The binder covered a surface made mostly of strands on a DUF3027 domain-containing protein from Actinomadura. Small and nonpolar residues formed much of this surface, while arginines and other polar residues offered partners for salt bridges and hydrogen bonds.

Target sequence: MSFAAPRHARTTADEPMPTGERRSFLNELDAAVRRHGGMSCGVVPREGSPVLLVINAEVPRRSVEVSADFVDRCWWFTWAESGATIGTVDDVDGVADVVGRAVGVQRWVRP

Starting sequence of the 94-residue minibinder: SKTEEAIERLKDTLYVLVLEFKFVLDELEDNLGDKKKVEKLRKRLRSIKSIAFETIDEFAEEYGFSEEQKKEFESEAENVFRELEKEEEEILAQ

Backbone model:
Amino acid sequence: MSFAAPRHARTTADEPMPTGERRSFLNELDAAVRRHGGMSCGVVPREGSPVLLVINAEVPRRSVEVSADFVDRCWWFTWAESGATIGTVDDVDGVADVVGRAVGVQRWVRP
Amino acid sequence: SKTEEAIERLKDTLYVLVLEFKFVLDELEDNLGDKKKVEKLRKRLRSIKSIAFETIDEFAEEYGFSEEQKKEFESEAENVFRELEKEEEEILAQ
């Protein structure tokens, strides 16, 4: 994958651009939430940082927002409102399950 | 293609933002007697609209949408939010 620098942008490390990795992890969680079912979601900007907005498809008033933060040399998904950690980005499906429980999705029809 | 997938993701994301707007409208209607809460909810409505257009910009830049594709999303979003803002006005006129 080539990375095309903007015409006048800095491609060096003197001005960090953390949103690329954060967005990539949130995109993976987006896909996992969609596979989980019962939820609708999308990655949206909030004050210059991406978050995953998740709503219960049957009770849309139930919603949460998930961020991705780098803590102790590891990437974590976090609740955007509180900053509390949900799980590491390596456990995308586990985090999707926690998010589903938080918005009230019933895992009634498990295989 | 990557661009076709990004278009579908943008559509889904805009749908979620429109749904959020509608639920804030419901909260607005339920709290018309609380002037301070009305002000806060109206500010939130403006933020949701702003985020929708910012999201279109971000997707267009990251995934290389043509100007025609970008304008198409902007035009549709503008139409949708215009209708939602009419609902906001009707609620406030009660």
């Amino acid at each position: 994958m080539s990375f095309a620098a903007p015409r006048h942008a800095r491609t060096t490390a003197d001005e960090p651009m953390p949103t690329g990795e954060r967005r990539s992890f949130l995109n993976e969680l987006d896909a996992a939430v969609r596979r989980h079912g019962g939820m609708s979601c999308g990655v949206v900007p909030r004050e210059g940082s991406p978050v995953l907005l998740v709503i219960n498809a049957e009770v849309p008033r139930r919603s949460v927002e998930v961020s991705a933060d780098f803590v102790d040399r590891c990437w974590w998904f976090t609740w955007a409102e509180s900053g509390a950690t949900i799980g590491t980005v390596d456990d995308v499906d586990g985090v999707a399950d926690v998010v589903g429980r938080a918005v009230g999705v019933q895992r009634w029809v498990r295989p | 293609s990557k661009t076709e997938e990004a278009i579908e993701r943008l559509k889904d994301t805009l749908y979620v933002l429109v749904l959020e707007f509608k639920f804030v409208l419901d909260e607005l209607e339920d709290n018309l007697g609380d002037k301070k809460k009305v002000e806060k909810l109206r500010k939130r409505l403006r933020s949701i609209k702003s985020i929708a257009f910012e999201t279109i910009d971000e997707f267009a830049e990251e995934y290389g949408f043509s100007e025609e594709q970008k304008k198409e999303f902007e035009s549709e979003a503008e139409n949708v939010f215009r209708e939602l803002e009419k609902e906001e006005e009707e609620i406030l006129a009660q």

All structures and binding effects here were computed rather than measured, and they may be mistaken.

On the binder's first helix, T13, V16, L17 and L19 lay against the target's strands, while R9, D12 and E20 reached target N27, R34 and R46, respectively. On the second helix, I51, E54 and E58 gathered around target P45. Each new design was made from and compared with the working design, meaning the best one so far.

Provided T13I and F59T were present, the binder's hold was predicted to loosen. Isoleucine rested against target G42 as threonine had, and position 59 lost its faint contact with target V43. Losing the hydroxyl at 13 or the aromatic ring at 59 could have been responsible. Neither mutation was kept.

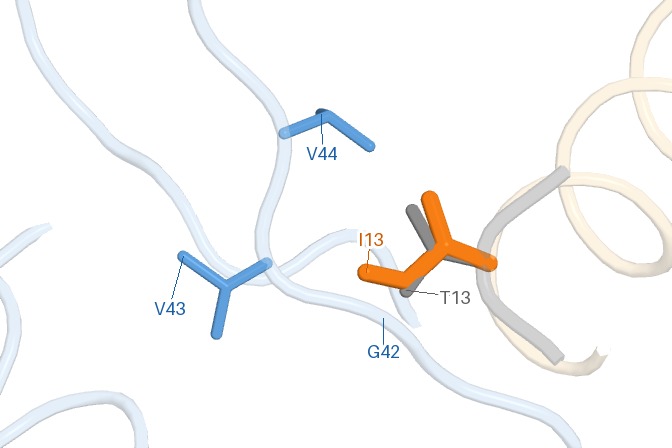
T13I is shown near target G42, V43 and V44, with the old side chain in gray, the new one in orange and target residues in blue. Here and below, any dashes link polar atoms that lie close in one sampled model; the description keeps to bonds found in a majority of the models.

The K2E and D30E mutant looked like a wash in the prediction. Binder position 2 made no lasting target contact in either form. The longer glutamate at 30 formed a salt bridge with target R61, and binder I51 gained contact with target V44, but these additions brought no net benefit. The starting sequence remained the working design.

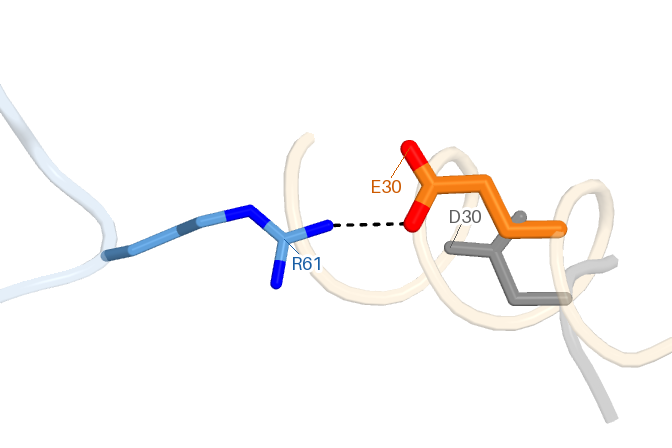
Binder mutation D30E is shown with target R61.

With V16Y, predicted binding came out far weaker than for the working design. Valine had nestled against target S40, C41 and L53, whereas the tyrosine variant could not be placed reliably on the target. The large ring probably did not fit the space that valine filled, and valine was retained.

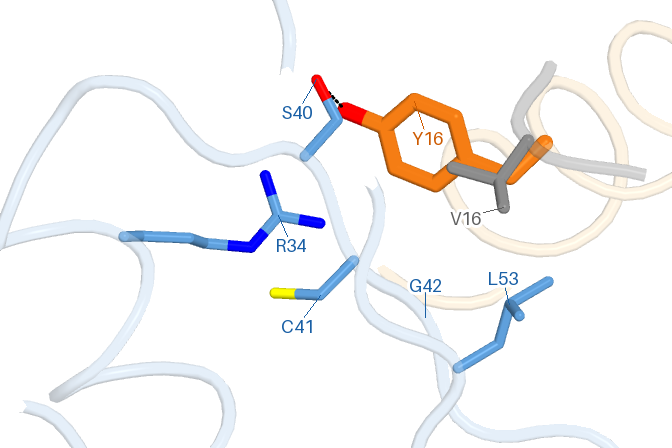
V16Y is shown among target R34, S40, C41, G42 and L53.

The L17F and E54F variant's modelled grip was looser than before. Binder L17 had leaned on target V44, and E54 on target P45. The added bulk may have disturbed this fit, but the variant's placement was too uncertain to show how. Both mutations were dropped.

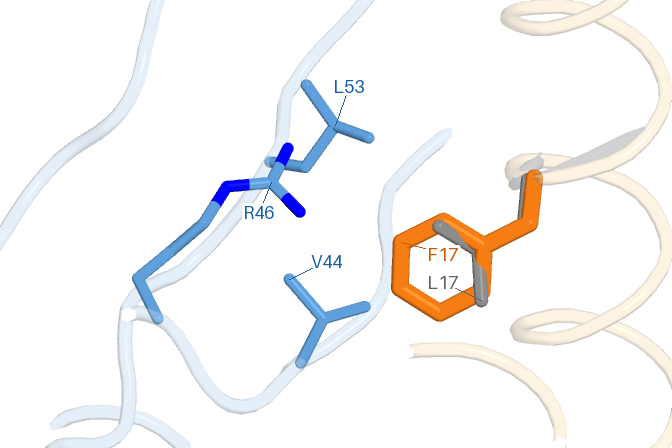
L17F is shown near target V44, R46 and L53, with the variant laid onto the earlier design's pose.

Binding after D30E and E58D was predicted to be stronger. Binder E30 again paired with target R61. Shortening residue 58 gave up a salt bridge with target R23 and close contact with target P45, leaving it only grazing both. Since D30E had brought no gain alongside K2E, E58D or the combination probably mattered, although the lost contacts did not explain why. Both mutations entered the working design.

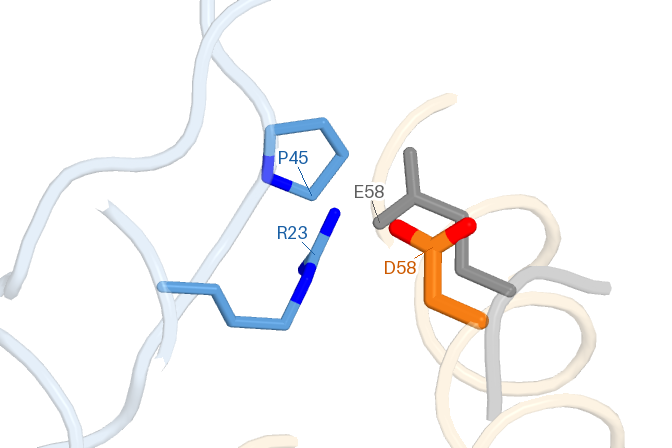
E58D is shown with target R23 and P45.

With D12S in place, the binder's hold was expected to stay about the same. Aspartate had lain against target R34 in a salt bridge. Serine instead made hydrogen bonds to R34 and the backbone of target C41, apparently an even trade. The working design kept D12.

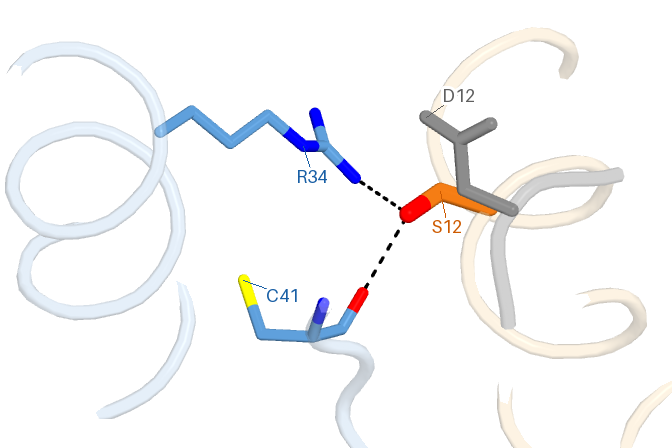
D12S is shown with target R34 and C41.

The T13S and D26E mutant looked like an improvement in the model. Serine kept threonine's contact with target G42 and added a hydrogen bond to the backbone of target V43, while position 26 lost a salt bridge with target R61. The binder shifted, bringing its R9 against target N27 and its E62 against target R23. Removing threonine's methyl group may have let the hydroxyl approach the strand, though neither mutation was tested alone. Both were carried forward.

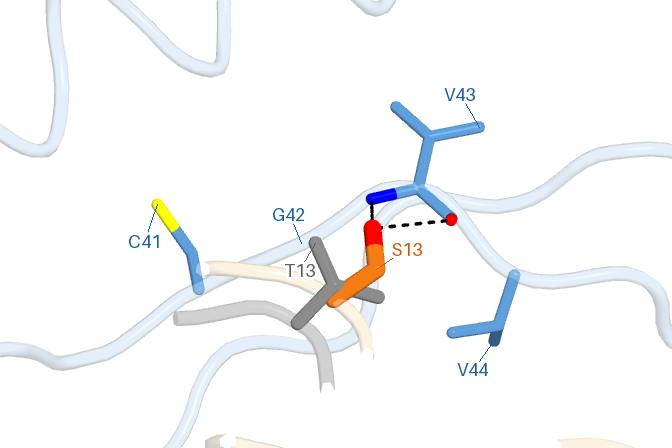
T13S is shown beside target C41, G42, V43 and V44.

With E20D and E54K, computed binding came out far weaker. Binder E20 had formed a salt bridge with target R46, despite lying near the like charge of target E65. The shorter aspartate only skimmed target R46, L53 and I55, and the binder moved. Lysine at 54 still met target P45, but it brought positive charge toward an arginine-rich surface. Either shorter reach or charge reversal could have contributed, and the pair was discarded.

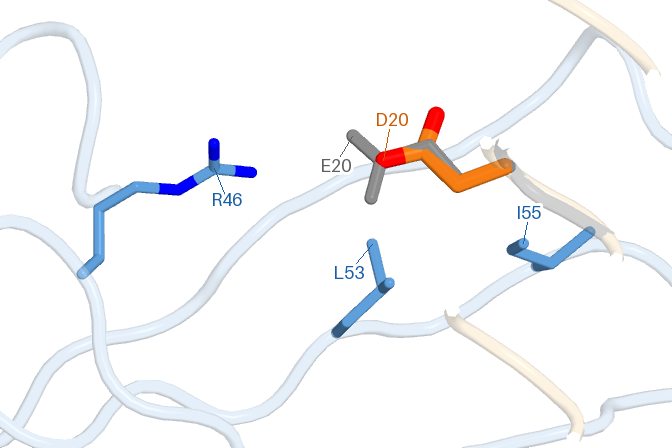
E20D is shown near target R46, L53 and I55, with the old binder laid onto the new pose.

The D12E and E54L variant's predicted grip was looser than before. Glutamate at 12 kept the salt bridge to target R34 and lay more closely against it, but remained near the negative charge of the target's D30. Leucine at 54 retained little of glutamate's contact with target P45, one possible source of the loss. The working design stayed as it was.

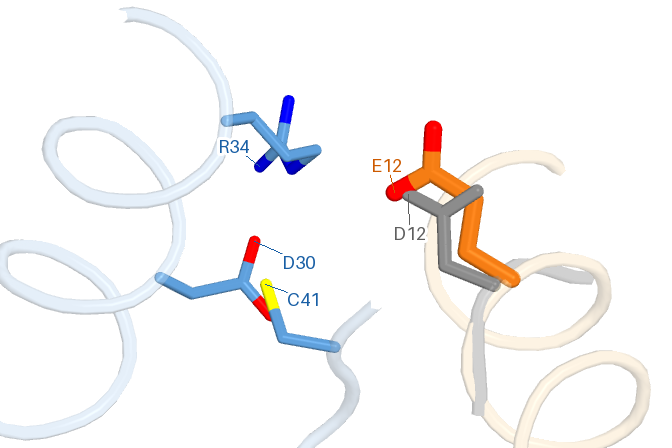
D12E is shown with target D30, R34 and C41.

Binding after L17I and E30Y was computed to be weaker. Isoleucine preserved the contact with target V44, but tyrosine gave up the salt bridge to target R61 without finding another partner, and the binder shifted. The lost charge pair was a plausible cause, as was placing a beta-branched residue in the helix. Neither mutation was adopted.

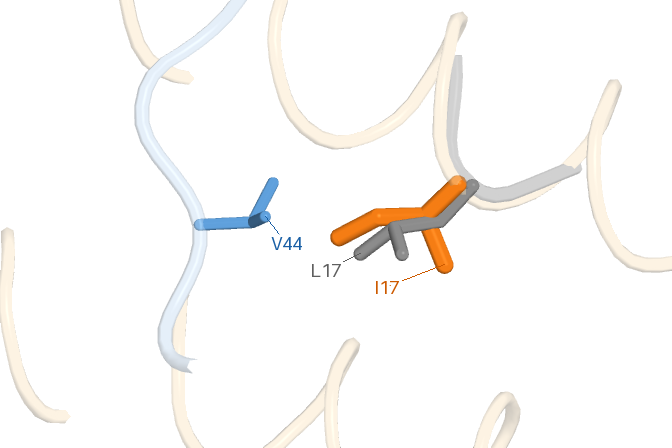
L17I is shown beside target V44, with the old binder laid onto the new pose.

Once I51T was present, the binder's hold was predicted to tighten greatly. Isoleucine on the second helix had rested against target P45 and R46, whereas threonine sat against V44 and P45. This mutation was made alone, so the gain belonged to it. A smaller side chain bearing a hydroxyl probably suited the strand and its neighboring arginine better than a purely nonpolar one. T51 joined the working design.

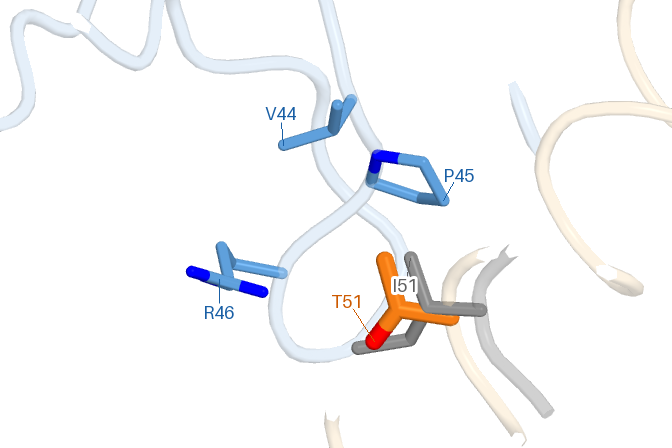
I51T is shown with target V44, P45 and R46.

The D12G mutant looked neither better nor worse in the prediction. Glycine lost the salt bridge to target R34 and only brushed R34, C41 and G42. Elsewhere, binder Y15 and L19 gained contact with target S40 and I55, respectively, while binder V16 lost target I55 and binder T51 lost target V44. As with serine, the salt bridge appeared dispensable, but D12 stayed.

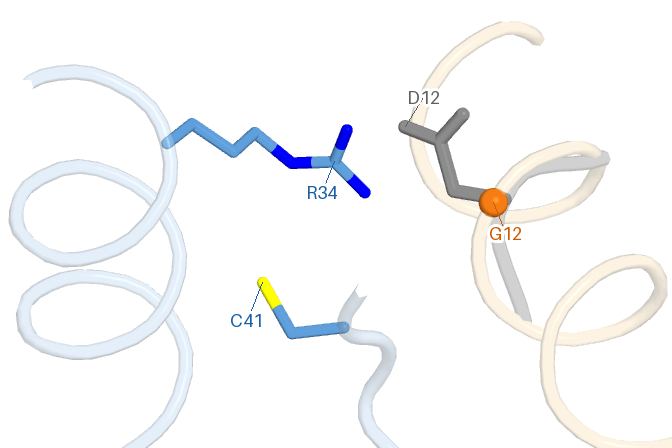
D12G is shown with target R34 and C41.

With E20Q and F23A, modelled binding came out stronger than for the working design. Glutamine gave up the salt bridge to target R46 but also removed the like charge near target E65, and it lightly touched these residues, L53 and I55. Alanine still met target P60 and R61, as phenylalanine had, while binder T51 lost contact with target V44. Relief of repulsion, an easier fit against the loop, or both could have explained the gain. The two mutations were kept.

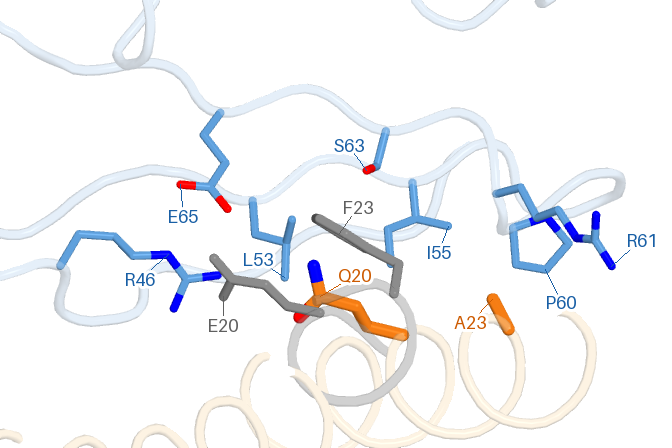
E20Q and F23A are shown with target R46, L53, I55, P60, R61 and E65.

The D12E and T55F variant's computed grip was far looser than before. Position 12 kept its interactions with target R34. Binder T55 had only grazed target V43, V44 and P45, whereas phenylalanine pressed against P45. Binder Q20 gained contact with target L53, but S13 lost contact with target G42, suggesting that the ring had propped part of the binder away from the strand. This design was set aside.

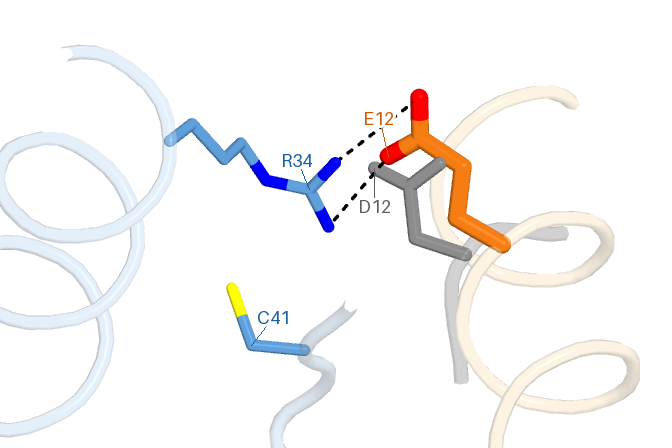
D12E is shown beside target R34 and C41.

Binding after E62S and Y63D was predicted to be about the same. Binder E62 had lain against target R23, and Y63 had faintly touched target R23 and N27, but neither replacement made a lasting contact. Binder R9 also lost its hydrogen bond to target N27. In possible compensation, binder Q20 gained a hydrogen bond to target R46, and T51 regained target V44. The mutations were not carried forward.

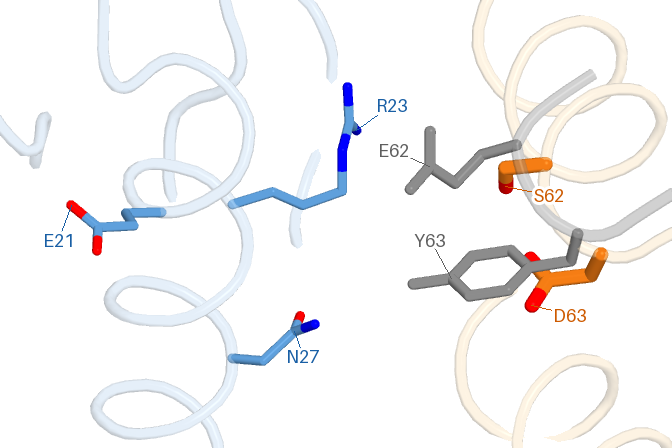
E62S and Y63D are shown with target E21, R23 and N27.

Provided V16L was present, the binder's hold was expected to loosen sharply. Leucine still met target S40, C41 and I55 but lost L53. Binder R9 lost its interactions with target N27 and approached the like charge of target R34, while D12 no longer lay snugly against R34. Even one extra carbon, with different branching, seemed enough to unsettle the first helix. Valine stayed.

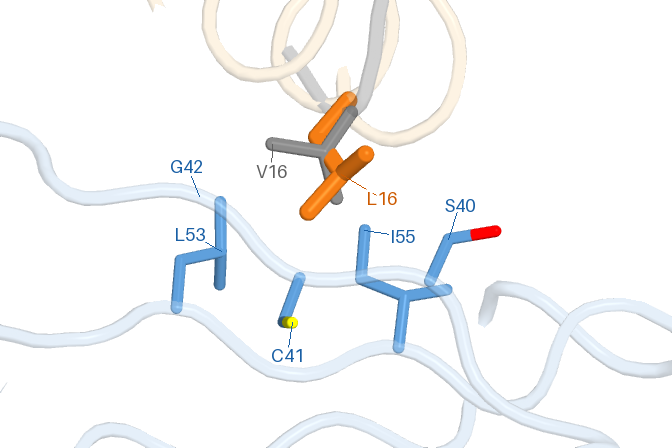
V16L is shown among target S40, C41, G42, L53 and I55.

The E54L and T55F mutant looked like a large step backward in the model. Position 54 lost its slight contact with target P45, while phenylalanine spread across target V43, V44 and P45. The binder shifted, and again its Q20 gained target L53 as its S13 lost target G42. This recurrence implicated bulk at 55, although T55F was never tested alone and its partners, D12E and E54L, had also fared poorly together. Both mutations were rejected.

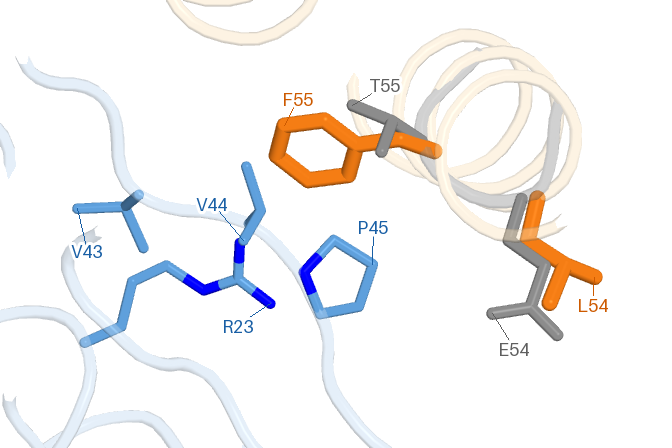
T55F and E54L are shown near target R23, V43, V44 and P45, with the old binder laid onto the new pose.

The best design overall carried T13S, E20Q, F23A, D26E, D30E, I51T and E58D. It was predicted to bind far better than the starting design, and its interface was modelled with confidence.

Final sequence: SKTEEAIERLKDSLYVLVLQFKAVLEELEENLGDKKKVEKLRKRLRSIKSTAFETIDDFAEEYGFSEEQKKEFESEAENVFRELEKEEEEILAQ

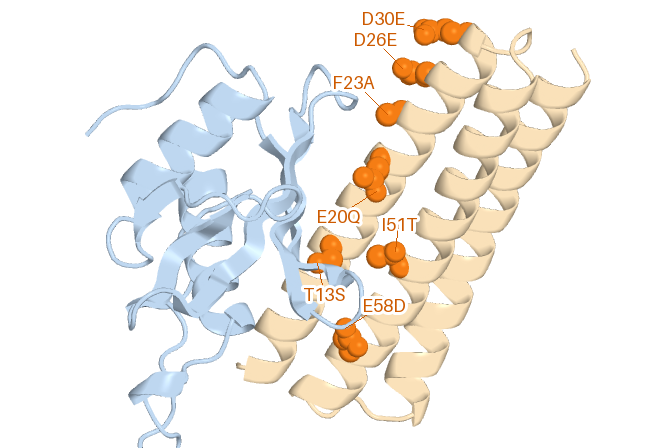
The whole final complex is shown with the target in pale blue, the binder in pale orange and the side chains that differ from the start as orange spheres.

The predictions favored a binder that laid compact side chains against the target's strands. The clearest preferences were valine at 16, against target S40, C41, L53 and I55, and threonine at 51, which in the final complex touched target P45 and hydrogen-bonded to R46. Paired mutations gave less direct support for serine at 13 beside the backbone of target V43, leucine at 17 on target V44, neutral glutamine at 20 near target E65, and alanine at 23 against target P60 and R61.

Around this center, binder R9 met target N27, D12 paired with target R34, E30 paired with target R61, and E62 rested on target R23. Salt bridges alone were a poor guide, since those at binder positions 12, 20, 26 and 58 were each lost in designs that held level or improved. Above all, the predictions favored avoiding larger side chains at 16 and probably at 55. They also gave reason for caution at 54, where every design with an aromatic, aliphatic or positive replacement for glutamate fared worse, though always alongside another mutation.